Interviewer: The target is ribosome-binding factor A from Thermodesulfobacteriota: MDYEIFEGLLSRQPAFSRSERVADLLKEEVARMLLSEVKDPRVQGLVTVISVKVTKDLRHANFSVSVIGGLKEERAAIKGLDKASGFIRRSLGKRLRMRRIPELHFRLDETLKAQEKIEGLLRKIHEEG

The starting design is a 63-residue minibinder: SIKKQIKKAEFHLKYFIKKKIRLANAIKKAKGKDRKEIIKIYNKVKKEIKFLRGILVDLRAQQ

Here is the predicted structure of the unmutated complex.
Amino acid sequence: MDYEIFEGLLSRQPAFSRSERVADLLKEEVARMLLSEVKDPRVQGLVTVISVKVTKDLRHANFSVSVIGGLKEERAAIKGLDKASGFIRRSLGKRLRMRRIPELHFRLDETLKAQEKIEGLLRKIHEEG
Amino acid sequence: SIKKQIKKAEFHLKYFIKKKIRLANAIKKAKGKDRKEIIKIYNKVKKEIKFLRGILVDLRAQQ
């Protein structure tokens, strides 16, 4: 099989929407930037990107993040990410071959907060049982 | 520096591995709807661990 034909077949991505492909790309690039380029101490070394959802029109990217620390650190991290969003978006424009980088929105990952609630419930069950 | 980035990624990876272990133990004890919710979180944590390991492979290759 010709190498070019084989590469063409591999470049056709089955079964994914463009918004899902963009979300995966943004998760990887922003996760790397949080390790290297974002210097705000409220964010640096404390924030992990958990998931990204991109709207179908590719105009908005909703980032769910995990923050190491308590409520105070969580609030400060979201403020730091919001302040850095313009910088992050501009840096993404330099790294990616996209006509338009979505607007970036940051929020805490509620699934991981639910995990703490569930652990509390299981602690109660253990004590009762 | 690359060394600092590796340390940050390793710190996050250790954090999620600890969560994974605690969630696995919670799954053993949980029942019904609570168990299903914990399994969803566990799977999300597994995905994040896999992602962070991929990041570490790439960072270590750059050293």

Where do they meet?

Designer: The binder's two helices cover the target's strand residues Val47 to Ile50, loop residue Ile68, and two helical stretches, Lys27 to Leu35 and Thr111 to Ile125. Every structure and binding effect here comes from computation, not measurement.

Interviewer: The first mutant carries K19Q, L23V, A26P and V45D. Binder Lys19 and Leu23 contact target Gln115, while Ala26 and Val45 graze target Leu122 and Leu112. Should I expect binding to stay intact, or change?

Designer: Change for the worse, by prediction, with no reliable pose. Proline may disrupt the first helix, though its effect isn't isolated.

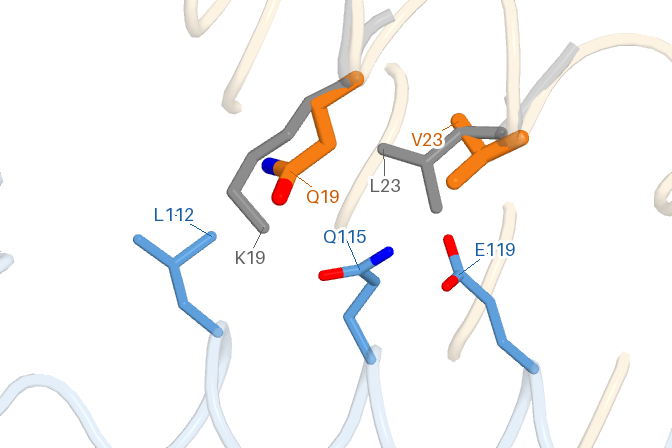
K19Q and L23V near target Leu112, Gln115 and Glu119, with old side chains gray, new ones orange and target residues blue. Only one of the repeated predictions is pictured each time, with dashes for its possible hydrogen bonds; only those that persist from model to model count as bonds in the text.

Interviewer: Take Q5K, I41L and K44R. Binder Gln5 touches target Leu35, Ile41 touches Thr111 and Gln115, and Lys44 pairs with Asp109. Do these swaps favour binding or disfavour it?

Designer: They strongly disfavour it in the prediction, and docking becomes uncertain. Arginine keeps the charge, but its broader tip may fit poorly.

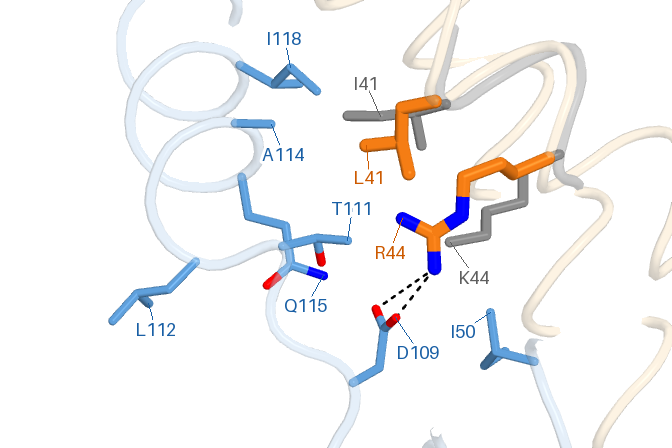
K44R and I41L near target Asp109, Thr111 and Gln115.

Interviewer: Identify the impact of Q5M, F16Y, A30E and V45R. Binder Gln5 meets target Leu35, Phe16 covers Thr48 and Ile50, and Ala30 and Val45 brush Leu122 and Leu112.

Designer: Predicted binding strength drops sharply, with no settled pose. New charges beside the target's leucines could be costly.

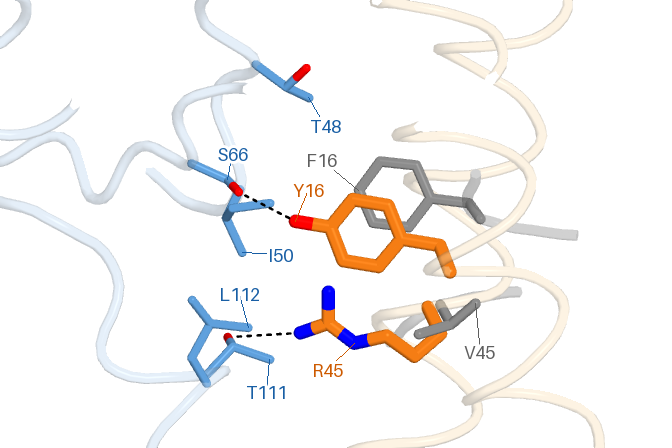
F16Y and V45R near target Thr48, Ile50 and Leu112.

Interviewer: Binder Tyr15 rests on target Ile68, Glu48 pairs with Lys27, and Ile55 lies against Arg32. Would a mutant with Y15V, E48Q and I55E lose grip?

Designer: Yes, its modelled grip loosens greatly, and its placement is unclear. Lost nonpolar packing at binder positions 15 and 55 is one possible cause.

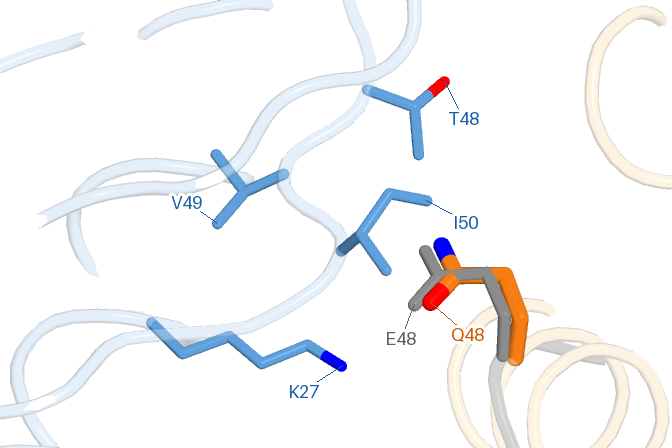
E48Q near target Lys27, Thr48 and Ile50.

Interviewer: Binder Ala26 and Leu59 only skim target Leu122 and Leu35. Should I expect A26F with L59W to change binding?

Designer: Yes, much for the worse, as predicted. No dependable complex emerges, perhaps because the large rings don't fit.

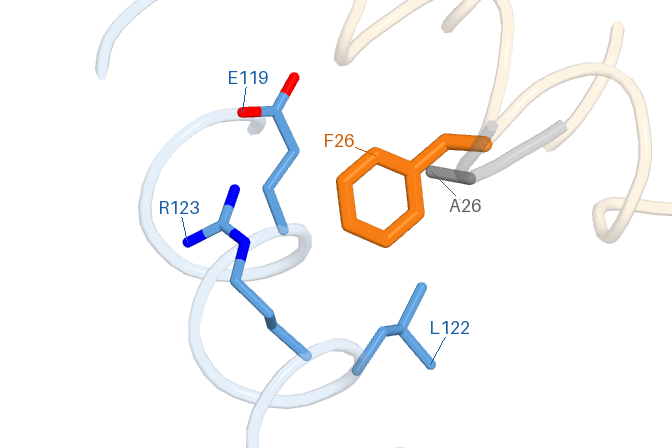
A26F near target Glu119, Leu122 and Arg123.

Interviewer: Binder Tyr15 touches target Ile68, and Asp58 pairs with Arg32 close to Glu28. Do Y15P and D58E favour binding?

Designer: They heavily disfavour computed binding, leaving the pose unresolved. Proline removes the ring and probably distorts the helix, so D58E can't be judged separately.

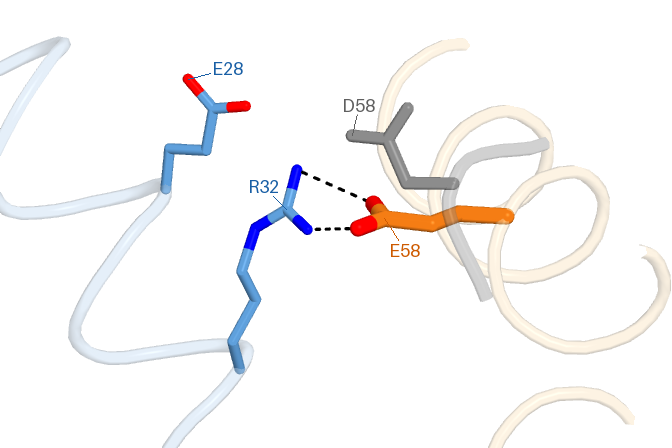
D58E near target Glu28 and Arg32.

Interviewer: Identify the impact of H12G, F16R, E48L and I55L. Binder His12 hydrogen-bonds to target Thr48, Phe16 and Glu48 cover Thr48 and Ile50, and Ile55 meets Arg32.

Designer: Predicted strength decreases, and the binder shifts. Its Arg16 bonds to target Ser66, Leu48 stays against the strand, and Leu55 reaches Leu35. But Gly12 gives up the strand contacts and Lys8 loses its bond to target Leu35, which may outweigh the gains.

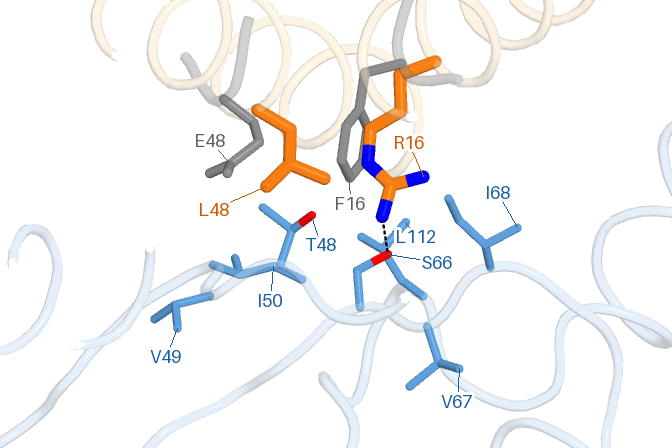
E48L and F16R near target Thr48, Ile50 and Ser66.

Interviewer: Binder Tyr15 contacts target Ile68, Leu23 contacts Gln115, Phe51 lies across Lys27, Glu28 and Ala31, and Ile55 meets Arg32. Would Y15I, L23F, F51Y and I55V loosen the grip?

Designer: Yes, severely in the model, with no trustworthy pose. Reshaping so many packing residues may spoil the fit.

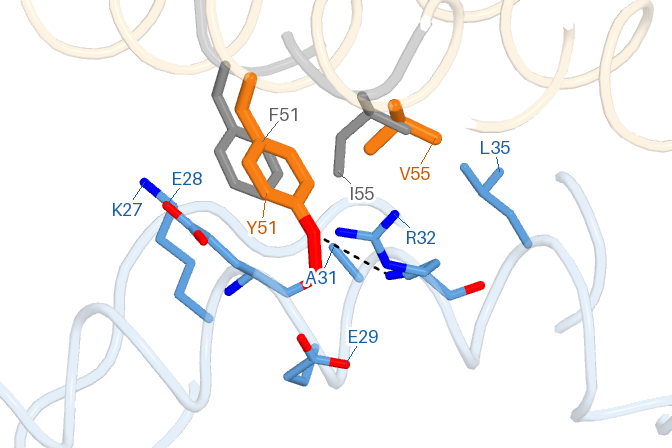
F51Y and I55V near target Lys27, Ala31 and Arg32.

Interviewer: Binder Lys8 bonds to the backbone of target Leu35 and leans on Gln44. Should I expect K8N alone to leave binding intact?

Designer: No, predicted binding gets far worse and the pose is uncertain. In this design, the shorter asparagine may struggle to replace those contacts.

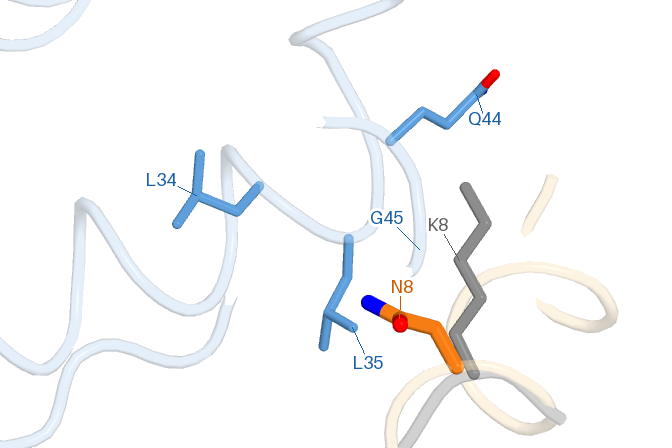
K8N near target Leu35, Gln44 and Gly45.

Interviewer: Binder Phe16, Lys44 and Glu48 all touch target Ile50, and Ile41 touches Thr111. Do F16L, I41T, K44R and E48D favour binding?

Designer: The prediction strongly disfavours them and finds no clear docking. Much of the packing around target Ile50 changes together, which may be why.

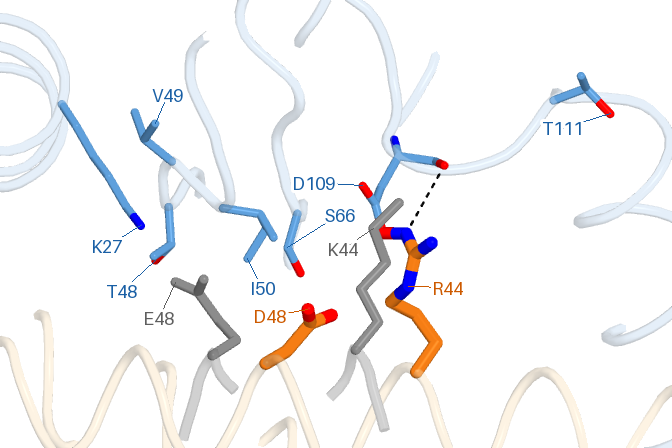
K44R and E48D near target Lys27, Ile50 and Asp109.

Interviewer: Binder Phe11 lies against target Ile68. Identify the impact of F11K.

Designer: Predicted strength increases, making this the best design so far. Binder Lys11 still reaches target Ile68, while Ala9 gains packing on Leu35 and His12 on Thr48. Lysine's flexible hydrocarbon stem may let the helix settle better than a ring does.

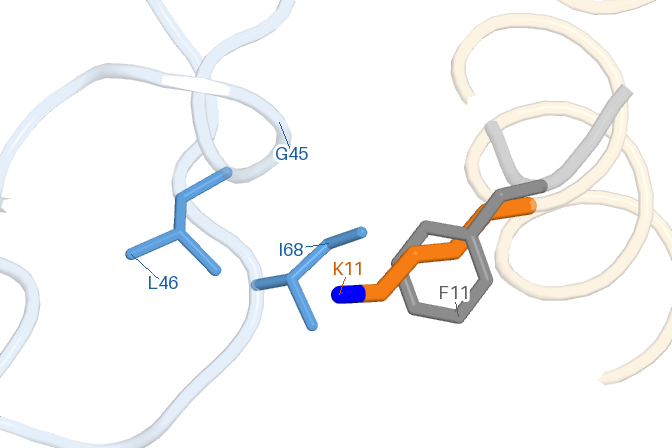
F11K near target Gly45, Leu46 and Ile68.

Interviewer: Binder Tyr15 also touches target Ile68. If Y15E were added, would the binder lose grip?

Designer: Yes, the expected grip loosens drastically, with no credible pose. Since mutants with valine, proline or isoleucine here also fare badly, the aromatic ring probably matters.

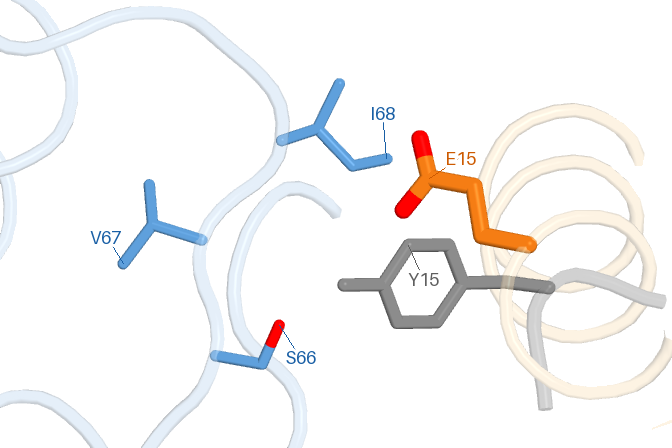
Y15E near target Ser66, Val67 and Ile68.

Interviewer: Binder His12 contacts target Leu46, Val47, Thr48 and Ile68, while Glu37 has no steady partner. Should I expect H12Q with E37F to change binding?

Designer: Yes, for the better by prediction, and both carry forward. Binder Gln12 bonds to the backbone of target Val47, and Phe37 covers Thr111, Ala114, Gln115 and Ile118. Either the backbone bond or the newly buried helix surface could be responsible.

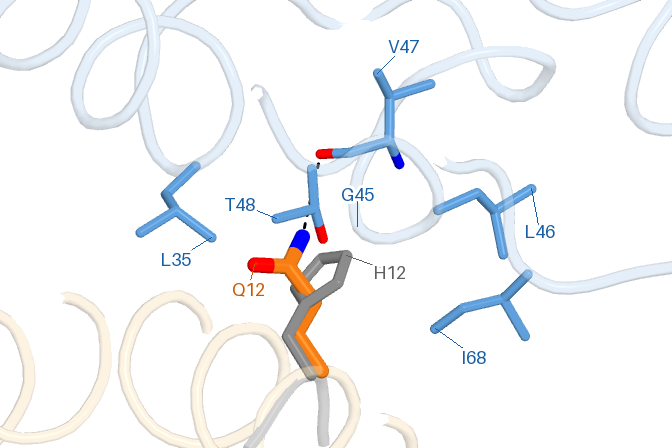
H12Q near target Leu46, Val47 and Thr48.

Interviewer: Binder Gln5 meets target Leu35, Lys8 meets Gln44 and Gly45, and Leu23 and Ile41 meet Gln115. Do Q5M, K8I, L23V and I41R favour binding?

Designer: They markedly disfavour modelled binding, and the placement is doubtful. Arginine may crowd the target's helix, but any of these swaps could contribute.

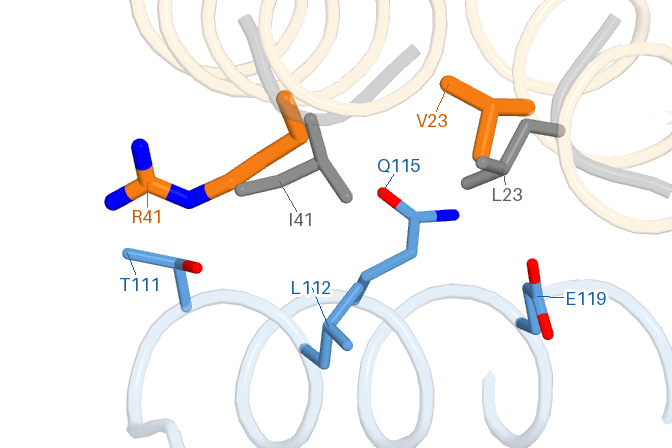
I41R and L23V near target Thr111, Leu112 and Gln115.

Interviewer: Identify the impact of L23M, A30L and E48D. Binder Leu23 touches target Gln115, Ala30 grazes Leu122, and Glu48 pairs with Lys27.

Designer: Computed strength falls steeply, without a firm pose. Aspartate may hold its charge awkwardly close to the target's strand.

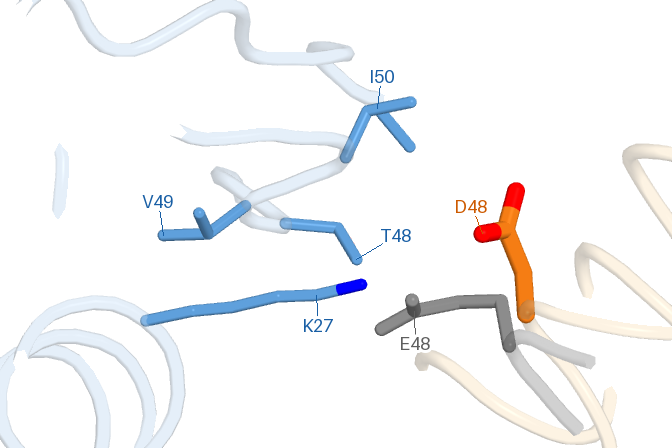
E48D near target Lys27, Thr48 and Ile50.

Interviewer: Binder Ala26 and Ala30 lightly touch target Leu122, and Glu48 still pairs with Lys27. Would A26L, A30S and E48D loosen the grip?

Designer: Yes, by a wide predicted margin, and docking is unresolved. Every mutant containing E48D does badly, though it never appears alone.

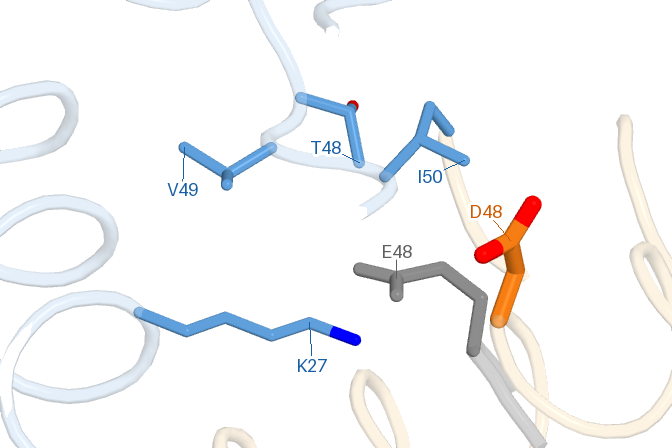
E48D beside target Lys27, Val49 and Ile50.

Interviewer: Binder Lys19 now pairs with target Glu116, Ala30 skims Leu122, and Ile41 contacts Thr111 and Gln115. Should I expect K19L, A30I and I41A to leave binding intact?

Designer: Predicted binding improves, so this becomes the best design so far. Binder Leu19 and Ala41 make only light contact, but Ile30 and Lys29 reach target Ile125, and Arg22 reaches Leu122. Better packing along that helix may repay the lost salt bridge.

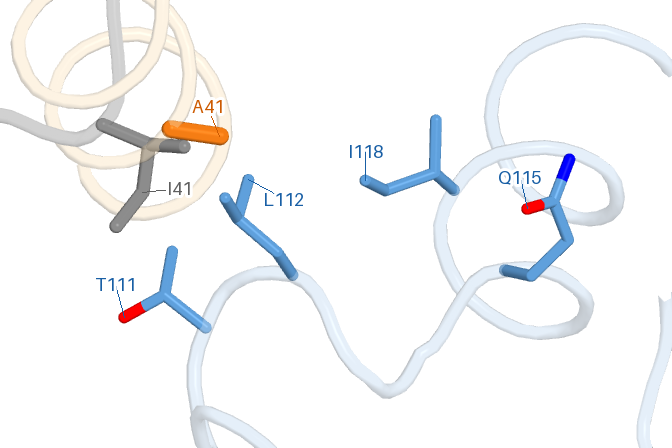
I41A near target Thr111, Leu112, Gln115 and Ile118.

Interviewer: Binder Lys8 bonds to target Leu35, Asn25 has no steady partner, Ala26 brushes Leu122 and Ile125, and Glu48 pairs with Lys27. Do K8N, N25I, A26I and E48G favour binding?

Designer: They favour it in the prediction, and all are kept. Binder Ile26 nestles against target Ile118, Leu121, Leu122 and Ile125, a plausible source of the gain, although Ile30 loses its contact. Binder Ile25 grazes target Leu122, and Gly48 has no lasting partner. Binder Asn8 keeps the backbone bond, and Lys4 gains one to target Gln44, so K8N's earlier cost seems to depend on context.

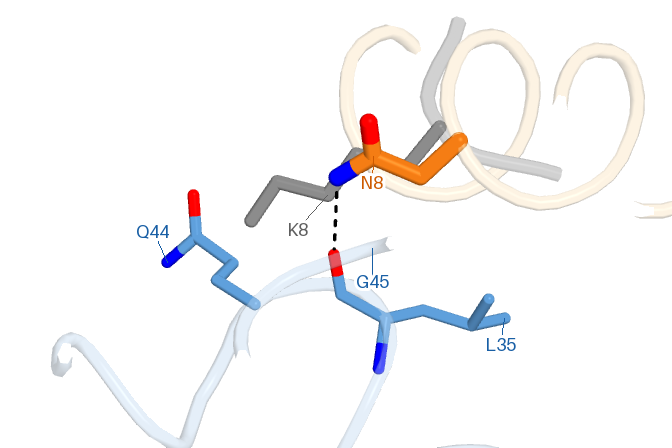
K8N beside target Leu35, Gln44 and Gly45.

Interviewer: Binder Ala9 touches target Leu35, Phe16 covers Thr48, Ile50 and Ser66, Lys29 meets Ile125, and Gln62 grazes Arg32. Identify the impact of A9F, F16N, K29L and Q62Y.

Designer: Expected strength decreases greatly, with no convincing pose. Asparagine may leave the strand uncovered, and phenylalanine may crowd target Leu35.

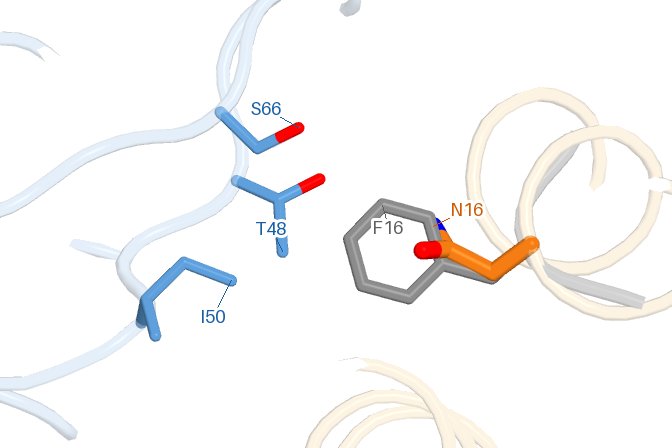
F16N near target Thr48, Ile50 and Ser66.

Interviewer: Which design is best overall?

Designer: The one combining F11K, H12Q, E37F, K19L, A30I, I41A, K8N, N25I, A26I and E48G. Its predicted binding is far better than the start's, and its interface is modelled with confidence: SIKKQIKNAEKQLKYFIKLKIRLAIIIKKIKGKDRKFIIKAYNKVKKGIKFLRGILVDLRAQQ

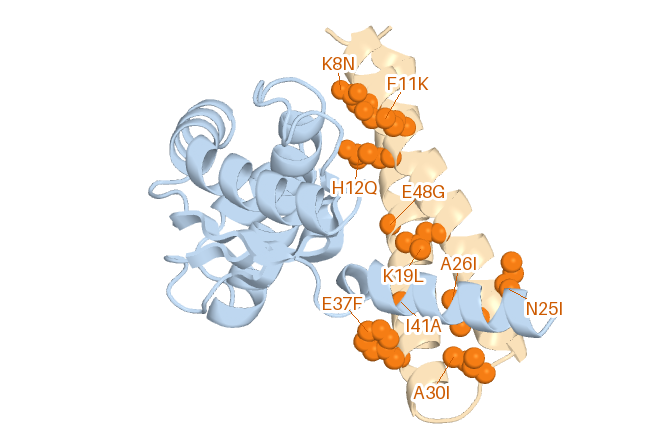
The final complex, with the target pale blue, the binder pale orange and side chains that differ from the start as orange spheres.

Interviewer: What does this target want from a binder?

Designer: The predictions favour nonpolar cover along the target's helix from Thr111 to Ile125, supplied by binder Ile26, Phe37, Leu23 and Ile38. They favour keeping rings at binder Tyr15 against target Ile68, Phe16 on the strand, and Phe51 beside Ala31, with the clearest evidence for Tyr15. Binder position 11 does better with lysine than phenylalanine.

The polar anchors in the best model are binder Asn8 and Gln12, which bond to the target's backbone, and binder Arg22, Asp34, Lys44 and Asp58, which pair with target Glu119, Lys117, Asp109 and Arg32. The salt bridge from binder position 48 appears dispensable.

The predictions discourage replacing Tyr15 and, more tentatively, helical prolines, charges at binder position 45, arginine at 44 and aspartate at 48. Those warnings come from combined swaps, and even a swap that hurts alone can be tolerated once the design around it changes.